The target is a K Homology domain-containing protein from Candidatus Pacearchaeota.

Target sequence: MIRKIDMQHMRYLNLFSKITKINTQHCFIYNGQIIFVVPGSMVSRAIGDNGKNIRRISEVLNRKVKVVMTPDGIKDAEKFISTIIYPAQLKSVEVKDNILIINAGQQNKAMLIGRNKVRLDEMKEIVKSYFGKEVKVV

Starting minibinder sequence: DLTEKDFKSGRGFLIYYQIMQERAYQDFKDPKVEKFLKLIDKAEKKKDKKKMGEYAYQLYEYLKKQ

Folding the sequences together gives this model.
């Protein structure tokens, strides 16, 4: 079954490819930013000298842009989530059965949940997509 | 908070890339941040993982104090 592709996501991916010369099938929205997922060996190239590539993409799309490294399965979940939420921080990630538990600490918990739980809902979708897990923030 | 061990084990390199990206949107460049970024880039080109970790940790600590 061919998955329906959002025309806006296709626009993001095409522009990213044109500017960086990196083809990726993975982008999503988190905290108002368009996040592109690339292999670790390509992160510096995607960013460009002095950030020229991400700044150019951001100017065209009128949205802040971020590049993160593709996770290698659930063992990379803490690193992956940490880079998505930066500059917010987490203390740890624990996986228990079907639940990925983000230990944010009291200081960061509100930032990770976000107004009207918007950031939490975005994180739930990301974690489900990449790891097949539900999310709890503690 | 990330520890010095995290940076020496390579975990801090992912945060370094995020710091680089945040800097790209800043109108004013902090000279100390720019110096650390150049040191890390130089160490990366020499494949000196130890110096990369040390400089990245120092940059991280500097930004925490701001």
């Amino acid at each position: 079954m061919i998955r329906k592709i959002d025309m806006q996501h296709m626009r993001y991916l095409n522009l990213f490819s044109k500017i960086t010369k990196i083809n990726t099938q993975h982008c999503f929205i988190y905290n108002g930013q368009i996040i592109f997922v690339v292999p670790g060996s390509m992160v510096s190239r995607a960013i460009g000298d002095n950030g020229k590539n991400i700044r150019r993409i951001s100017e065209v799309l009128n949205r802040k842009v971020k590049v993160v490294m593709t996770p290698d399965g659930i063992k990379d979940a803490e690193k992956f989530i940490s880079t998505i939420i930066y500059p917010a921080q987490l203390k740890s990630v624990e996986v228990k059965d079907n639940i990925l538990i983000i230990n944010a600490g009291q200081q960061n918990k509100a930032m990770l949940i976000g107004r009207n739980k918007v950031r939490l809902d975005e994180m739930k979708e990301i974690v489900k997509s990449y790891f097949g897990k539900e999310v709890k923030v503690v | 908070d990330l520890t010095e061990k995290d940076f020496k084990s390579g975990r801090g390199f992912l945060i370094y890339y995020q710091i680089m990206q945040e800097r790209a949107y800043q109108d004013f460049k902090d000279p100390k941040v720019e110096k650390f970024l150049k040191l890390i880039d130089k160490a990366e080109k020499k494949k000196d993982k130890k110096k990369m970790g040390e400089y990245a940790y120092q940059l991280y600590e500097y930004l925490k104090k701001q």

All structures and effects on binding described here are computed, not measured.

The first mutant combines R11A and Y25A, and the calculation disfavors it against the starting design, which remains the reference. Both positions lie in binder helix 2. R11 forms a salt bridge with target E78, while Y25 lies against target I54, S58 and K64 and hydrogen-bonds to the V65 backbone. With both shortened to alanine, the binder cannot be placed reliably, and either loss could be responsible.

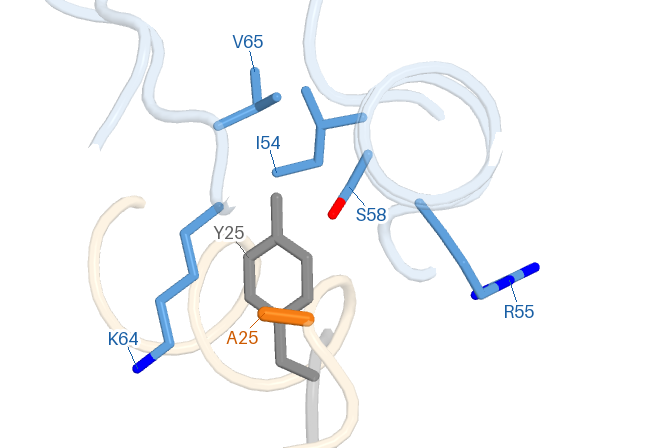
Y25A beside target I54, R55, S58, K64 and V65, with the old side chain gray, the new one orange and target residues blue. The close-ups each come from a single predicted structure, whose polar contacts are dashed; a bond that most other predictions lack is treated as absent in the text.

With R11E, R23Y and L37M, the modelled interface improves, and this mutant becomes the reference. The charge reversal at position 11 exchanges the salt bridge to target E78 for one to K79. Y23 in helix 2 makes no lasting contact, whereas M37 in helix 3 grazes target N50. Binder D1 also gains a backbone hydrogen bond to target Q89. The new charge pairing may help, but no edit is isolated.

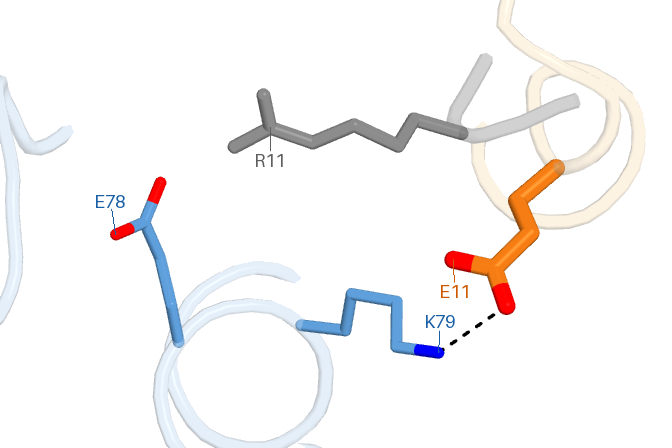
R11E with target E78 and K79.

M20K and Q21N, both in helix 2, give much higher predicted affinity and are carried forward. M20 touches only target I47; lysine keeps that contact through its hydrocarbon stem and adds a hydrogen bond to the target S44 backbone. The shorter N21 preserves the glutamine's hydrogen bond to the target V67 backbone, and binder Y17 gains one to the G40 backbone. The pair may seat the helix where it can reach more of the target's main chain.

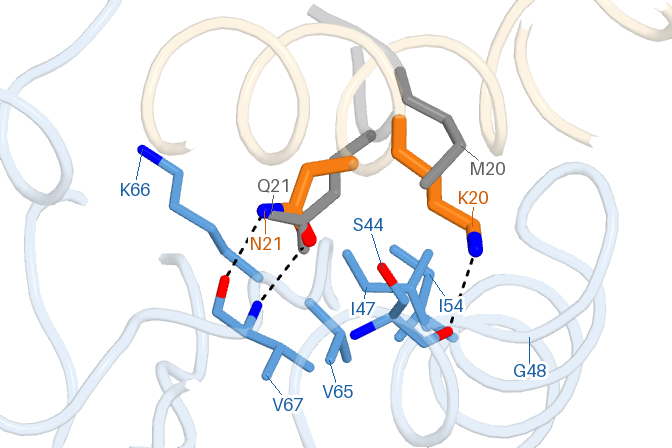
Q21N and M20K among target S44, I47, I54, K66 and V67.

The combination of L14T, N21D and E34L is strongly disfavored by the calculation. In the reference, L14 rests on target M69 and K79, N21 bonds to the V67 backbone, and E34 in helix 3 hydrogen-bonds to N50. The mutant has no dependable bound position. It reduces nonpolar bulk at 14 and changes two hydrogen-bonding groups at once, so the cause is unresolved.

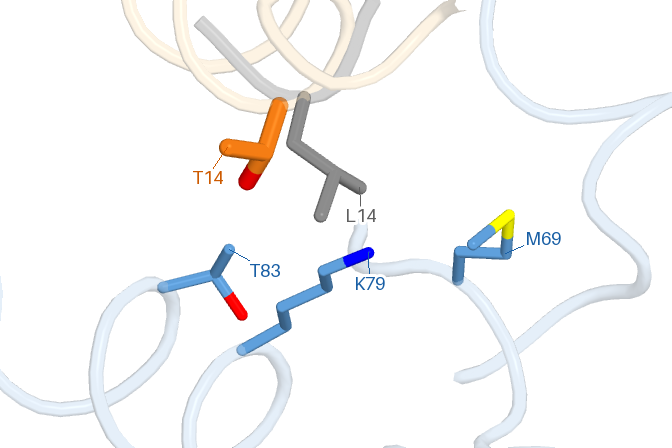
L14T, overlaid on the earlier design's pose, near target M69, K79 and T83.

Q18M alone makes predicted affinity much lower. Methionine retains the glutamine's contact with target Y86 and adds T83, yet the hydrogen bonds from binder K20 to target S44 and from binder E34 to target N50 disappear. This suggests that replacing the polar amide in the middle of helix 2 shifts the binder, at a cost that extra local contact does not repay.

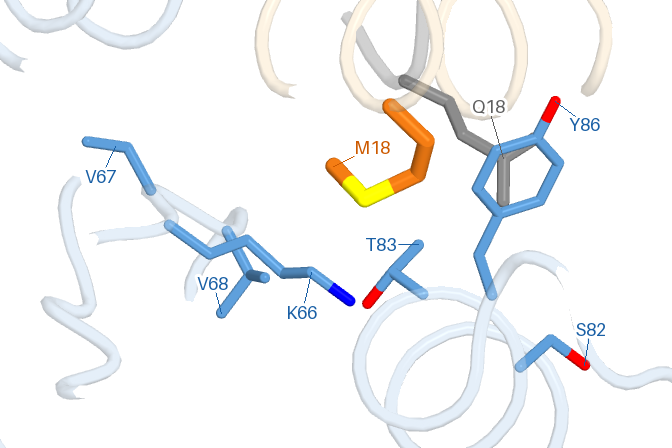
Q18M near target K66, V67, S82, T83 and Y86.

E44D, in helix 3, leaves the modelled interface about as good as before and is not retained. The shorter acid loses the hydrogen bond to target S44 and only brushes that residue. Binder K20 gains a further hydrogen bond to S44, which may compensate.

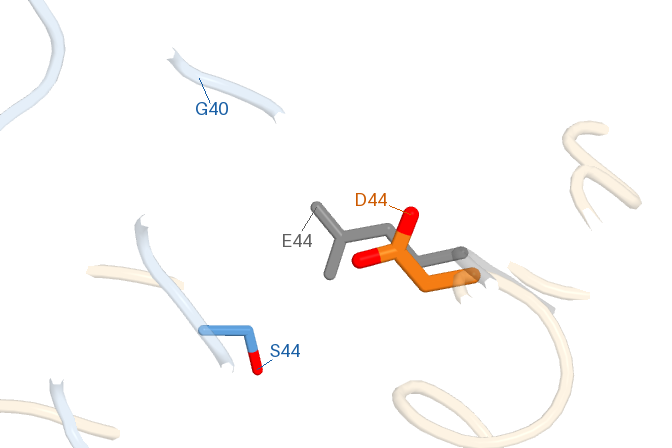
E44D beside target G40 and S44.

The calculation favors L14F, which enters the reference. Leucine contacts target M69 and K79, while phenylalanine contacts only K79. Binder Q18 now also meets target T83, although N21 loses I54. A broad ring may suit the aliphatic part of the lysine side chain, but the contacts alone do not clearly explain the gain.

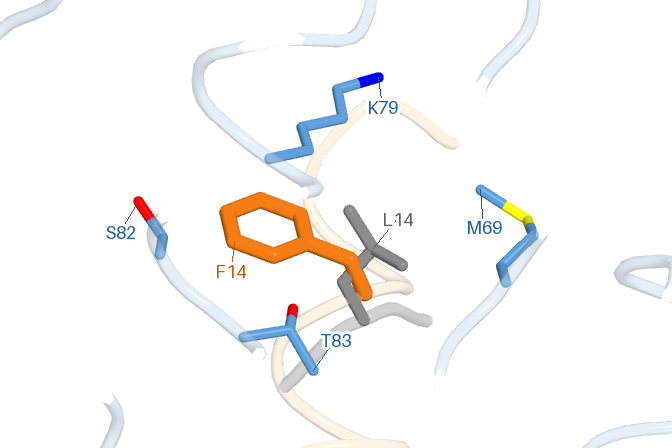
L14F with target M69, K79, S82 and T83.

When Y17L is paired with E34Y, the modelled interface deteriorates. L17 still touches target V43 but has no hydroxyl to bond with the G40 backbone. Y34 contacts and hydrogen-bonds to target D49, where the glutamate lay against N50, and binder Y23 and M37 also leave N50. New hydrogen bonds from binder K20 and K29 evidently do not offset the losses, which cannot be assigned to one edit.

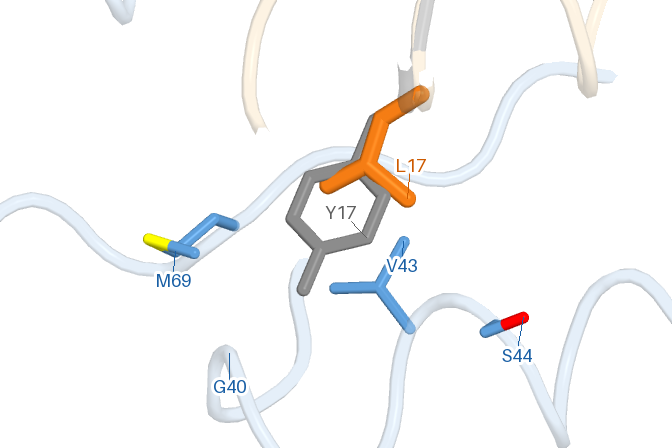
Y17L near target G40, V43, S44 and M69.

Predicted affinity is far lower for the mutant carrying E11T, F14V and K20S. All three edits shorten side chains on helix 2. T11 gives up the salt bridge to target K79, V14 meets K79 with a smaller group, and S20 loses target S44 and scarcely reaches I47. Lost reach is a plausible common cause.

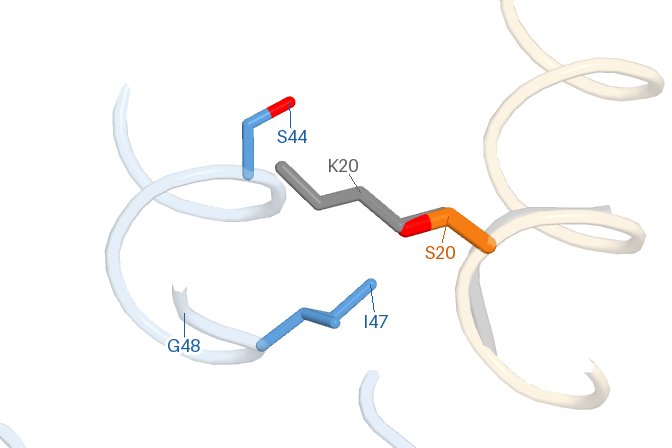
K20S with target S44, I47 and G48.

D1S, S9K and L63V together leave predicted affinity essentially unchanged, and the reference stands. The positions lie at the binder's N-terminus, in helix 1 and in helix 4. None holds a persistent contact with the target before or after the edits, consistent with the neutral result.

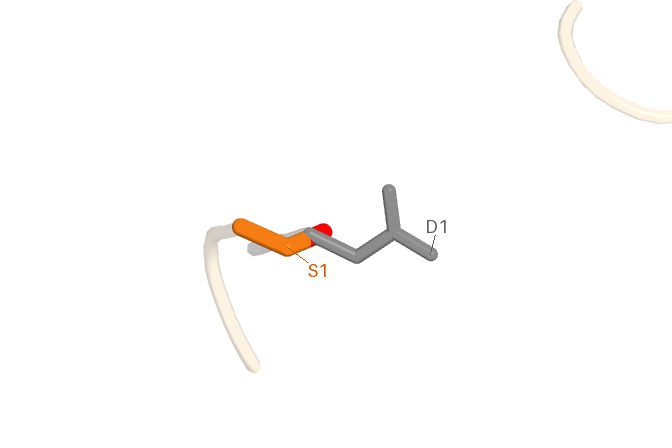
D1S, with no target residue near enough to be drawn.

Q18V with N21D is heavily disfavored by the calculation. V18 remains against target T83 and Y86 but cannot make the hydrogen bond that Q18 forms with T83 in the current reference. D21 keeps a modelled bond to the target V67 backbone, although it places a charge beside I47 and I54. Partial burial of that charge may be costly, as may the loss of the amide at 18.

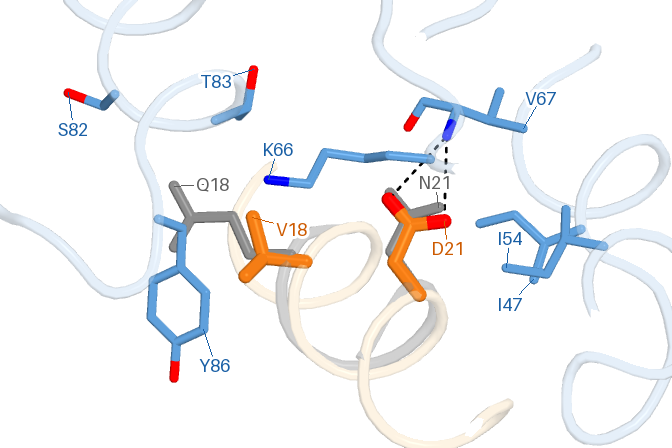
N21D and Q18V among target I47, I54, K66, V67, T83 and Y86.

The modelled interface deteriorates sharply with E11R and Q18F. Arginine replaces the salt bridge with a positive charge close to target K75 and K79. F18 touches target T83 and Y86 without hydrogen bonding, and binder K20 loses its bond to the S44 backbone. Repulsion may contribute, and the result also resembles those of the earlier nonpolar replacements at 18.

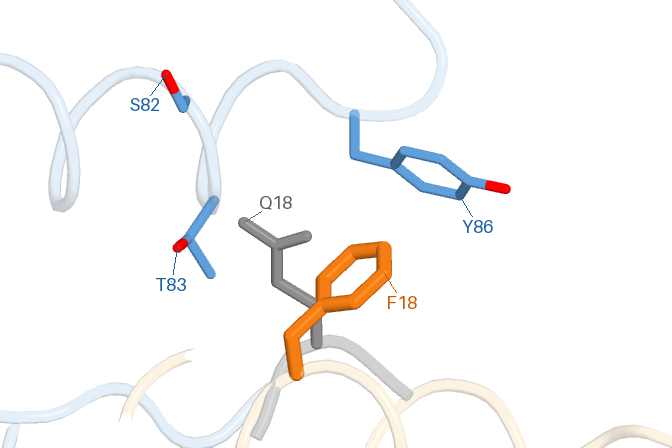
Q18F beside target S82, T83 and Y86.

For F14Y, Y17F and K20E together, predicted affinity is much lower. Y14 stays on target K79. F17 contacts target G40, V43 and M69 but forfeits the hydrogen bond to the G40 backbone. E20 still lies along target S44 and I47 and bonds to S44, though no longer to its backbone. The loss of two main-chain hydrogen bonds is a possible explanation.

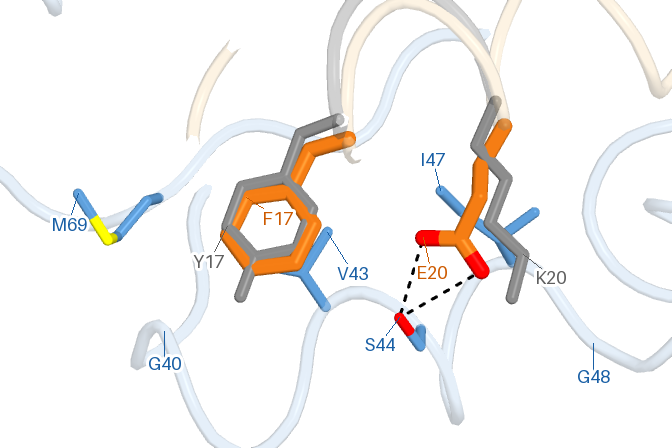
Y17F and K20E near target G40, V43, S44, I47 and M69.

The calculation disfavors F14P combined with K65N. Proline loses the ring's contact with target K79 and only skims M69, while binder Q18 loses contact with T83. Binder position 65, in helix 4, stays clear of the target with either residue. The proline is therefore the likelier cause, since it removes bulk and can distort helix 2.

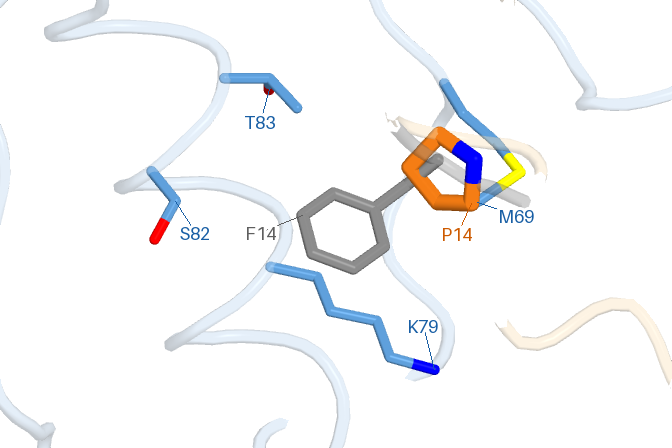
F14P with target M69, K79, S82 and T83.

E11K with F14Y makes little difference to predicted affinity and is not adopted. Y14 meets target K79 as phenylalanine does, while K11 loses the salt bridge and makes only a glancing contact there. Unless the two edits offset each other, the salt bridge is dispensable and either ring serves at 14. This points to the other edits as the main liabilities in the earlier mutants containing E11R or F14Y.

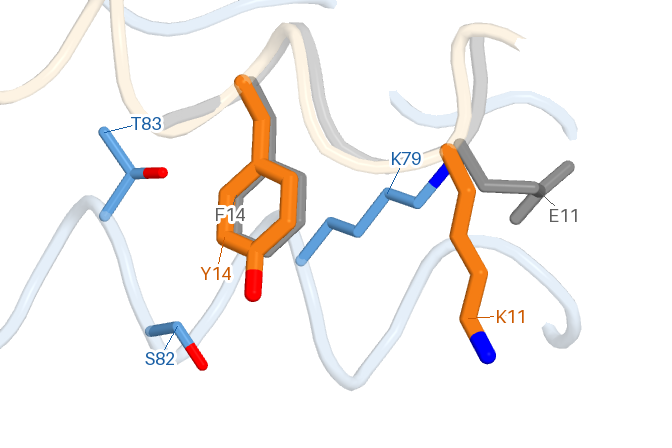
F14Y and E11K beside target K79, S82 and T83.

With the single edit D41Q in helix 3, predicted affinity is lower. D41 sits near the like-charged target D49, and glutamine removes that apparent repulsion while lightly touching D49 and N50. However, the backbone hydrogen bond of binder K20 moves from target S44 to G48, binder Y23 leaves N50, and binder E11 approaches the acidic D76. The rearrangement seems to outweigh any electrostatic relief.

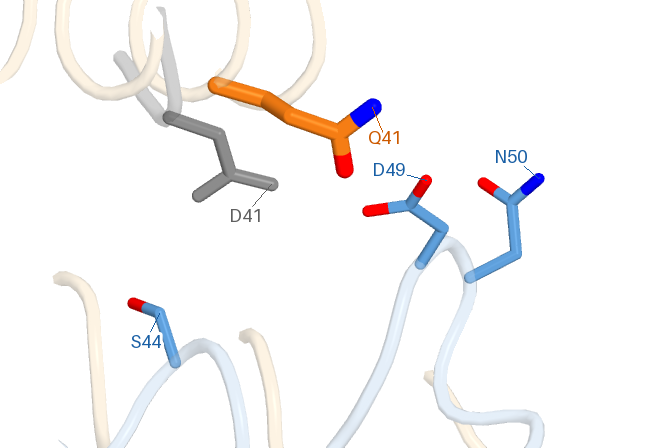
D41Q near target S44, D49 and N50.

K20M, E22D and Y25N, all in helix 2, cause a large deterioration of the modelled interface. M20 keeps target I47 but loses S44, and the shorter D22 keeps Y86 but loses the salt bridge to K64. N25 retains target K64 and the V65 backbone bond, while giving up the tyrosine's contacts with I54 and S58. Binder Y17 also loses its bond to target G40. Several anchors weaken together, so their shares cannot be separated.

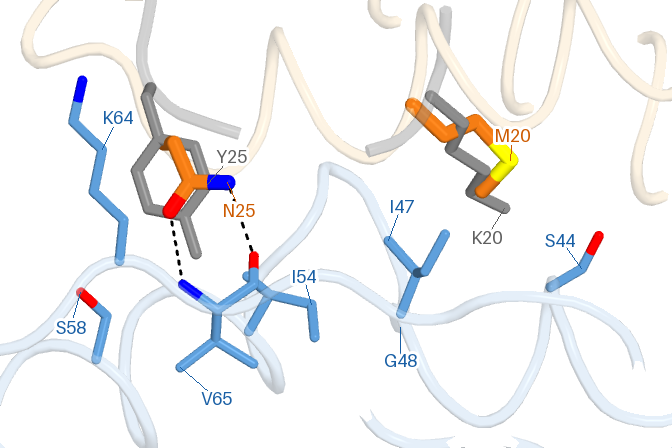
Y25N and K20M among target S44, I47, I54, S58, K64 and V65.

The best design is the reference established by L14F, which also carries R11E, R23Y, L37M, M20K and Q21N. Its predicted affinity is far higher than that of the starting design, and its interface is modelled with confidence.

Final sequence: DLTEKDFKSGEGFFIYYQIKNEYAYQDFKDPKVEKFMKLIDKAEKKKDKKKMGEYAYQLYEYLKKQ

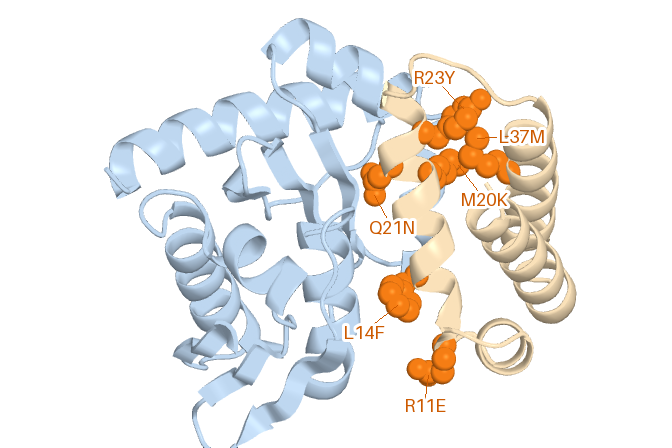
The final complex, with the target pale blue, the binder pale orange and side chains that differ from the start shown as orange spheres.

The predictions favor a binder whose helix 2 combines nonpolar contact with hydrogen bonds to the target's main chain. The preferred set is Y17 bonding to target G40, K20 lying along I47 and bonding to S44, a neutral N21 bonding to V67, and a large Y25 covering I54 and S58 while bonding to I54 and V65. Binder E22 adds a salt bridge to target K64. Most of these preferences are inferred from combined edits.

Single edits give firmer support to an aromatic ring at 14 against target K79, to glutamine at 18 beside T83 and Y86, and to keeping D41 despite its proximity to target D49. Position 11 appears more permissive, binder position 44 accepts either acid, and the edits at 1, 9 and 63 are jointly neutral. The calculations argue against small residues or proline at 14, nonpolar residues at 18, removal of the hydroxyl at 17, serine, glutamate or methionine at 20, aspartate at 21, and shortening the side chain at 25.